The target is a transcriptional regulator of the AraC family from Actinomycetota, or possibly one domain of it. Its site combines an exposed strand edge, loops bearing hydrophobic and positively charged side chains, and a neighbouring helix.

Target sequence: MSRAPAPLVALVGCKRSRFAMAGRHRVLTVRDGRVRILGRQGAVDLDAPVGAVTARLTRTRTVELRTDATSVYVFGVLELGNLHRELQQIAADASAGAELIGPEPSGFLGIYSPKAVTGTARISSAIAEALHERGVGQGE

The starting design, a 66-residue minibinder: DNDVVVDYGTFHVMYKELMDKFKAHPKEKKKFEKELKRELAKAKNLEQIMNVKNRLFDKYMFIVSQ

Modelled complex:
């Protein structure tokens, strides 16, 4: 008998276009058998059963989340300094008993550096792994 | 709006690929730099800056990959 994995909360960037260089801050959650991507003012970029979602790490180290209806792309973020209070509250509300993936509240690297690229890639890979551990399928 | 966040991984890969292509296309690199400077001067926020970069990277990747 294996234990069910803890819920997941990840601070992510989210975008609709595979090669877009920027996205929007969002909170990715896996809880109660559902994958959700939540934003401010009630925005929902994804809300689907874990069994209906596949996740694939792309060549640019972005995680492609696909359902029958849509694809969205999430990527790791390193900094919390500009995170809107509403997003902080969404993450806090979902965090009970959850595995947390994302930047730590303290410490910040420079605006752009090779270390920032490596760090976001590590976070994106961790998100993909955590999704797979929770029943999200492998993508093609 | 302050929700915009840079996808450093995508930016890095696209930047590296374009700069590699520009090695064989020095005239197109100069045109890219001039156009980028001009268009960035018009941008008023981070979202517009990233949209300019994205558009110009896509344009010049197409030009130098034919």
């Amino acid at each position: 008998m294996s234990r069910a994995p803890a819920p997941l909360v990840a601070l992510v960037g989210c975008k609709r276009s595979r090669f877009a260089m920027a996205g929007r801050h969002r909170v990715l959650t896996v809880r109660d058998g559902r994958v959700r991507i939540l934003g401010r003012q009630g925005a929902v970029d994804l809300d689907a059963p874990v069994g209906a979602v596949t996740a694939r790490l792309t060549r640019t180290r972005t995680v492609e989340l696909r359902t029958d209806a849509t694809s969205v792309y999430v990527f790791g973020v390193l900094e919390l300094g500009n995170l809107h209070r509403e997003l902080q509250q969404i993450a806090a509300d979902a965090s009970a008993g959850a595995e947390l993936i994302g930047p730590e509240p303290s410490g910040f690297l420079g605006i752009y550096s090779p270390k920032a690229v490596t760090g976001t890639a590590r976070i994106s890979s961790a998100i993909a792994e955590a999704l797979h551990e929770r029943g999200v399928g492998q993508g093609e | 709006d302050n929700d915009v966040v840079v996808d450093y991984g995508t930016f890095h890969v696209m930047y590296k690929e374009l700069m590699d292509k520009f090695k064989a296309h020095p005239k197109e690199k100069k045109k890219f730099e001039k156009e980028l400077k001009r268009e960035l001067a018009k941008a008023k926020n981070l979202e517009q800056i990233m949209n300019v970069k994205n558009r110009l990277f896509d344009k010049y990747m197409f030009i130098v990959s034919q």

The binder lays a short strand along the target's Gly23 and His25, while its first and third helices gather around the target's Met21. All structures and outcomes here are computed, with nothing measured at the bench. Every replacement is made in the binder, on the running best.

The first design puts methionine in place of His12, and predicted binding is about unchanged. Methionine keeps histidine's contact with the target's Val117 but loses the hydrogen bond to its Tyr112, which suggests that this bond is dispensable. The starting design remains the running best.

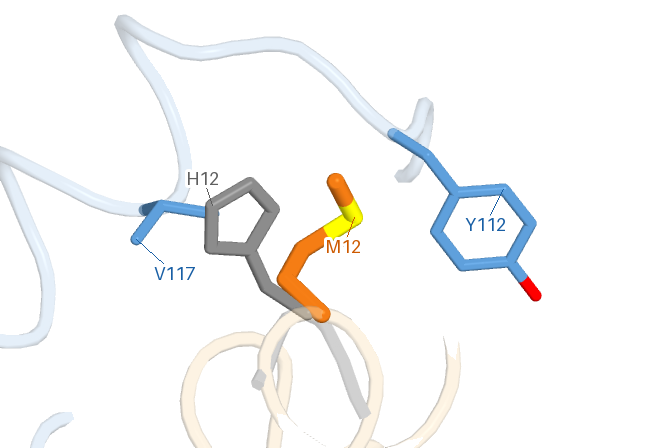
Methionine in place of His12 beside target Tyr112 and Val117, with the old side chain gray, the new one orange and target residues blue. Dashes in these pictures mark polar contacts in a single prediction; the text counts only contacts that most of the models share.

With glutamine in place of Asn54, the computed binding is tighter. Asparagine hydrogen-bonds to the target backbone at Phe19 and Met21; glutamine keeps the Met21 bond and still rests against Ala20. Elsewhere, the binder's Tyr8 reaches the target's Thr120. The longer amide may let the binder sit more comfortably against this loop. This design becomes the running best.

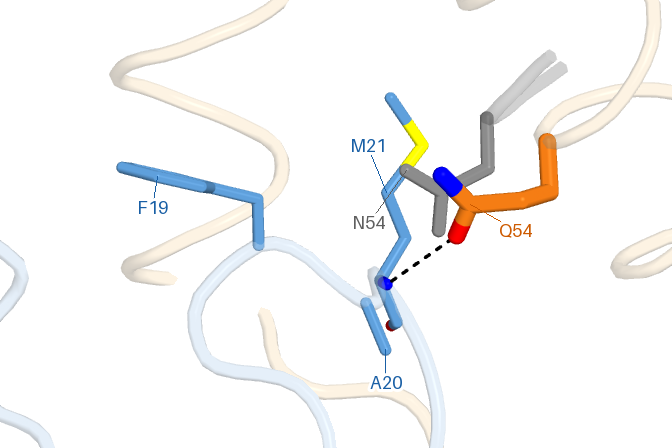
Glutamine in place of Asn54, with target Phe19, Ala20 and Met21.

Modelling suggests that, with valine in place of Tyr8, the binder roughly retains its affinity. Tyrosine lies against the target's Leu78, Ala116, Val117 and Thr120 and hydrogen-bonds to the Leu109 backbone. Valine touches Ile111, Ala116 and Val117, while the binder's His12 loses hold of the target's Tyr112. A large ring seems unnecessary here, but the running best stands.

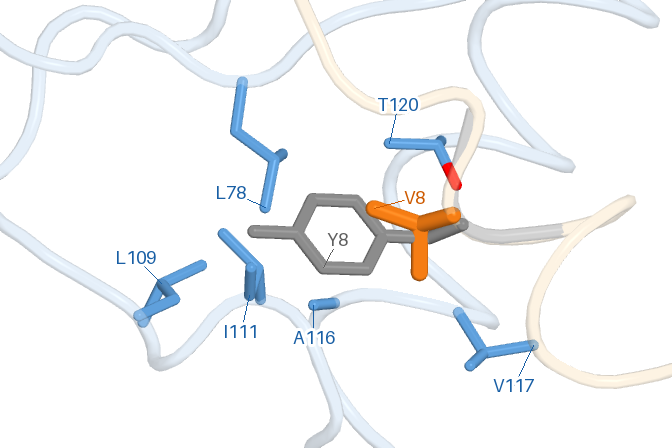
Valine in place of Tyr8, among target Leu78, Leu109, Ile111, Ala116, Val117 and Thr120.

Isoleucine in place of Val6, together with tyrosine in place of His12, leaves the predicted interaction largely undisturbed. Position 6 only grazes the target with either side chain. Tyrosine at 12 gives up histidine's contacts with the target's Tyr112 and Val117, again suggesting that little depends on them. Neither replacement is kept.

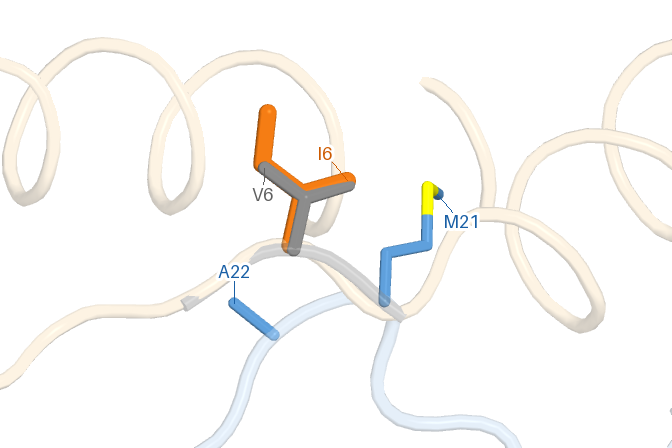
Isoleucine in place of Val6, near target Met21 and Ala22.

The design with asparagine in place of Phe11, tyrosine in place of His12, glutamine in place of Met14 and isoleucine in place of Gln54 is seemingly a far weaker binder, and is dropped. No reliable bound arrangement emerges, so its contacts are unknown. It makes two hydrophobic neighbours of the target's Met21 polar and removes the amide that bonds to that residue's backbone; any of these changes could be costly.

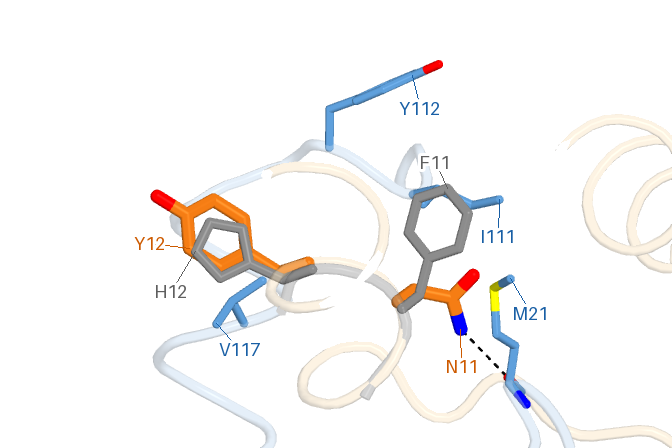
Asparagine in place of Phe11 and tyrosine in place of His12, with target Met21, Ile111, Tyr112 and Val117.

Glutamine in place of Asp1, tyrosine in place of Thr10, leucine in place of Met14 and isoleucine in place of Met50 add up to a large predicted setback. Threonine's small hydroxyl-bearing side chain hydrogen-bonds to the target's Lys15 and Thr60, whereas tyrosine loses Lys15 and spreads over Phe19, Ala20 and Met21. The new residues at 14 and 50 both draw away from Met21, and position 1 loses its hydrogen bond to the target's Arg40. The blame cannot be divided, and none is kept.

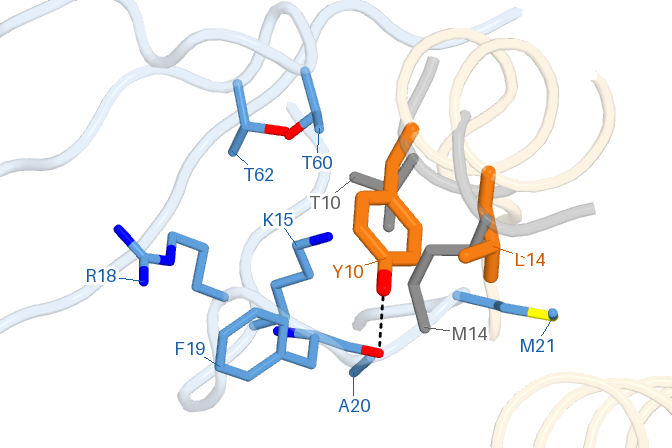
Tyrosine in place of Thr10 and leucine in place of Met14, with target Lys15, Phe19, Met21, Thr60 and nearby residues.

Asparagine in place of Asp1 and methionine in place of Asp7 bring a steep predicted regression from the running best, with no dependable model of the complex. Both remove negative charge facing a basic surface. Losing Asp7's salt bridge to the target's Lys15 is a plausible cause, though this pair does not isolate it. Both aspartates stay.

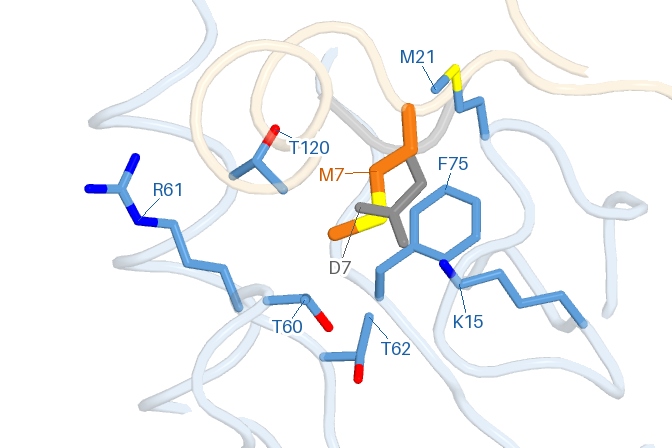
Methionine in place of Asp7, with target Lys15, Met21, Thr62, Phe75 and their neighbours.

For alanine in place of Val6, phenylalanine in place of Val13, tyrosine in place of Met14 and glutamine in place of Met50, the computed binding is weaker. The new rings preserve the old contacts, and phenylalanine adds the target's Arg59, while position 6 stays marginal. Polar glutamine at 50, however, keeps the target's Ala22 and loses Met21, which may contribute to the decline. The design is set aside.

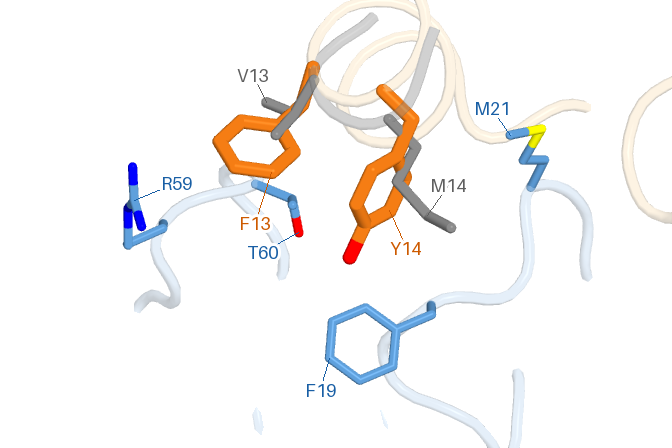
Tyrosine in place of Met14 and phenylalanine in place of Val13, with target Phe19, Met21, Arg59 and Thr60.

With methionine in place of Gln54, modelling suggests that the binder loses much of its affinity. Methionine touches the target's Met21 but cannot reproduce glutamine's hydrogen bond to its backbone. The binder's first helix also loses contacts with the target's Tyr112 and Val117. Because the side chains are similar in length, this lone replacement points to the amide as the important feature. Gln54 stays.

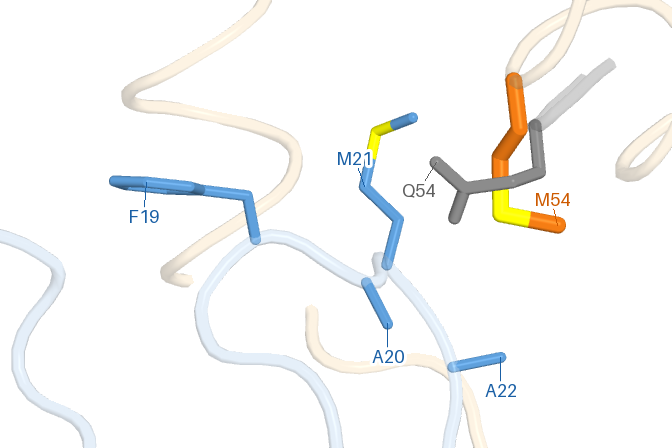
Methionine in place of Gln54, beside target Phe19, Ala20, Met21 and Ala22.

Proline in place of Asn2, alanine in place of both Val4 and Val6, and isoleucine in place of Met14 severely undermine the predicted interaction. The direct contacts explain little: the first three positions hardly meet the target, and isoleucine still touches its Phe19 and Met21. Alanine favors strands less than valine does, so the binder's strand may be less stable; its first helix also loses contacts with the target's Tyr112 and Thr120. The running best is unchanged.

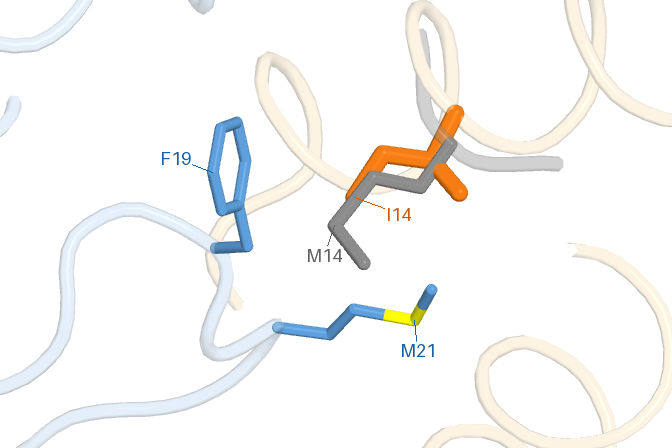
Isoleucine in place of Met14, with target Phe19 and Met21.

The design with histidine in place of Tyr8 is seemingly no different as a binder. Tyrosine's broad contact with the target's helix and loops shrinks to a brush with Thr120. As with valine, a well-connected residue proves replaceable in the model, though Tyr8 is retained.

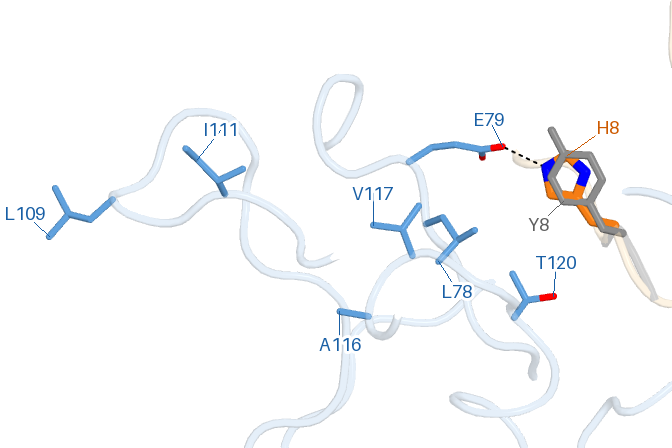
Histidine in place of Tyr8, with target Leu78, Glu79, Leu109, Ile111, Ala116, Val117 and Thr120.

Arginine in place of Tyr15 and lysine in place of Ile49 yield a predicted improvement. Neither position touches the target steadily before or after, so direct contacts do not explain it. Elsewhere, the binder's Asp3 gains a backbone hydrogen bond to the target's His25, and the binder's Tyr8 leaves the target's Thr120. Both replacements pass into the new running best.

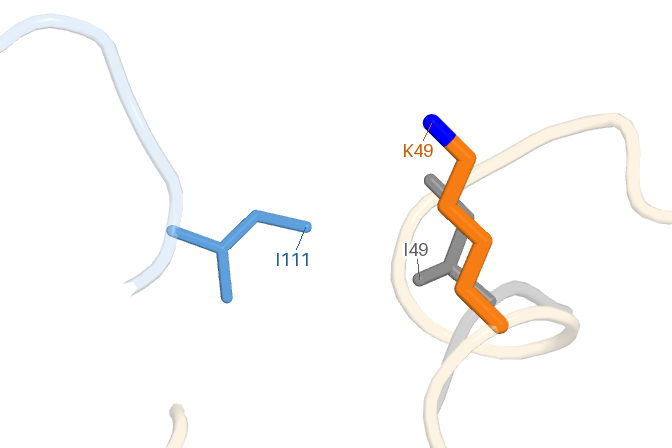
Lysine in place of Ile49, shown with target Ile111.

Valine in place of Asp7, with tyrosine in place of Phe11, is predicted to fall far behind the running best. Valine preserves the backbone pairing with the target's Met21 but cannot form the salt bridge to Lys15. Tyrosine adds contact with the target's Tyr112, while the binder's Asp1 loses its salt bridge to the target's Arg40. A second poor result without Asp7 strengthens the suspicion that its charge matters. The pair is discarded.

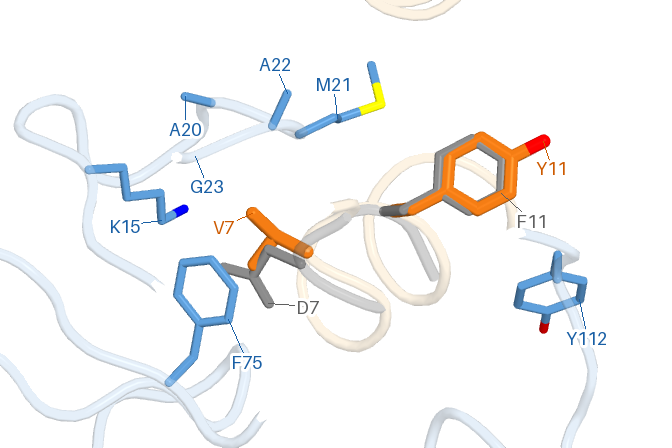
Valine in place of Asp7 and tyrosine in place of Phe11, with target Lys15, Met21, Phe75, Tyr112 and nearby residues.

For valine in place of Phe11, aspartate in place of Asn51, tyrosine in place of Lys53 and asparagine in place of Asp58, the computed binding is tighter. Valine keeps the target's Met21 and adds Ile111 and Tyr112, and tyrosine settles against those two where lysine scarcely reached the target. The binder's Arg15 and Met50 join this patch, while positions 51 and 58 make no lasting contact. Fuller hydrophobic packing is a likely explanation, though no single replacement can claim it. All four enter the running best.

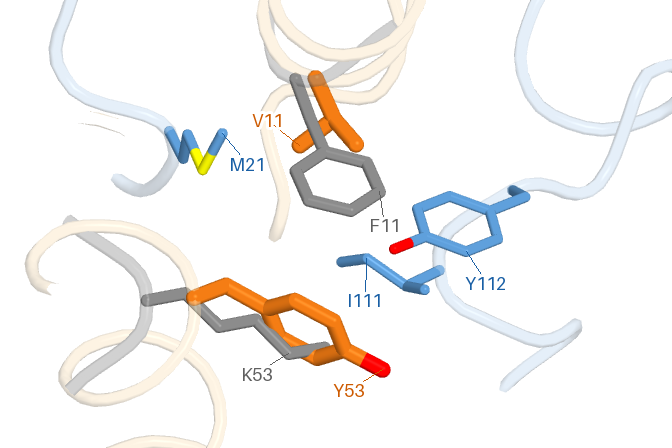
Valine in place of Phe11 and tyrosine in place of Lys53, with target Met21, Ile111 and Tyr112.

With asparagine in place of Asp1 and leucine in place of Phe57, modelling suggests that the binder loses affinity. Position 1 is peripheral before and after. Phenylalanine spans the target's Met21 and Tyr112, whereas the smaller leucine reaches only Met21, which may account for the loss. Neither is adopted.

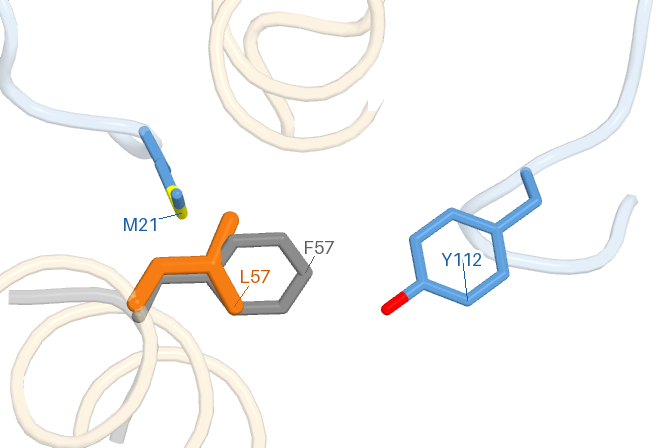
Leucine in place of Phe57, with target Met21 and Tyr112.

Alanine in place of Asp3, asparagine in place of Thr10, tyrosine in place of Leu46 and leucine in place of Gln54 badly undermine the predicted interaction, leaving no trustworthy bound structure. Alanine cannot make Asp3's salt bridges to the target's Arg24, Arg26 and Arg40, and leucine lacks the amide at 54. Threonine's hydrogen bonds are also put at risk, while Leu46 had little contact to lose. With several possible causes, the whole set is dropped.

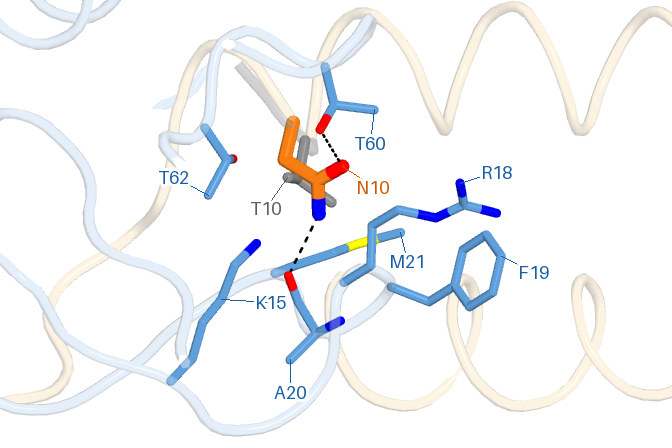
Asparagine in place of Thr10, with target Lys15, Phe19, Thr60, Thr62 and surrounding residues.

The design with phenylalanine in place of Met50 is seemingly a much weaker binder and is not kept. Methionine touches the target's Met21, Ala22 and Ile111; phenylalanine holds only Ala22. Isoleucine and glutamine also lost Met21 from this position, so the fit appears to need a side chain that is both flexible and nonpolar.

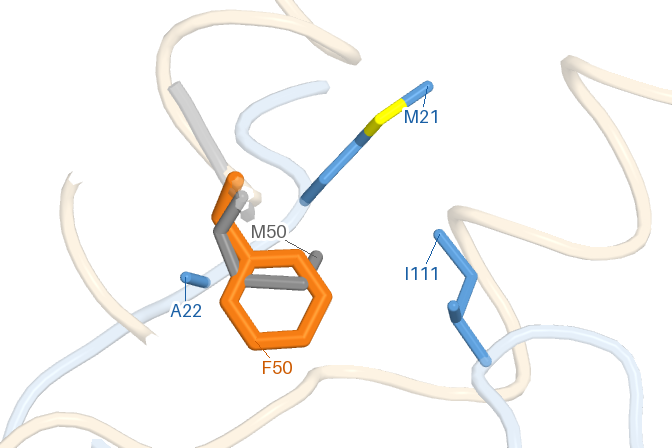
Phenylalanine in place of Met50, with target Met21, Ala22 and Ile111.

The best design overall carries Val11, Arg15, Lys49, Asp51, Tyr53, Gln54 and Asn58. It is predicted to bind far better than the starting design, through a confidently modelled interface.

Final sequence: DNDVVVDYGTVHVMRKELMDKFKAHPKEKKKFEKELKRELAKAKNLEQKMDVYQRLFNKYMFIVSQ

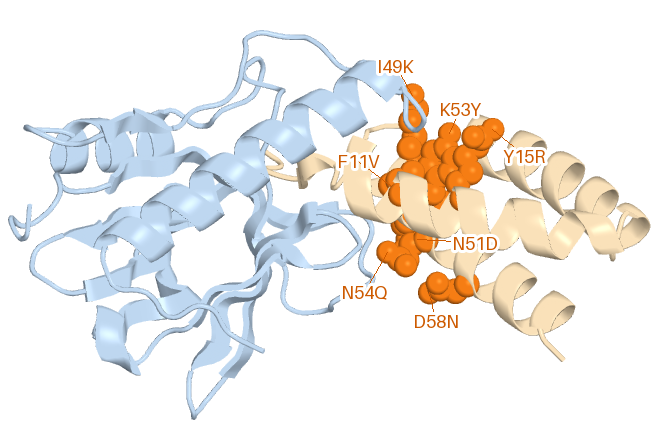
The final complex, with the target pale blue, the binder pale orange and side chains that differ from the start as orange spheres.

Against this target, the predictions favor a short strand, with binder positions 3, 5 and 7 pairing to the target backbone at His25, Gly23 and Met21. They favor acidic side chains facing the target's basic ones: Asp3 at the arginine cluster and Asp7 at Lys15, with Thr10 hydrogen-bonding alongside. That evidence comes from combined replacements. Salt bridges from the binder's Glu17 and Glu47 to the target's Arg59 and Arg24 go untested.

Around the target's Met21, Ile111 and Tyr112, the predictions favor close hydrophobic packing from the binder's Val11, Met14, Met50, Tyr53 and Phe57, with Gln54 bonding to the loop backbone. Binder positions 8 and 12 tolerate the alternatives tried. The clearest things to avoid are a nonpolar side chain at 54 and a rigid ring at 50, and removing the charge at 7 also looks risky.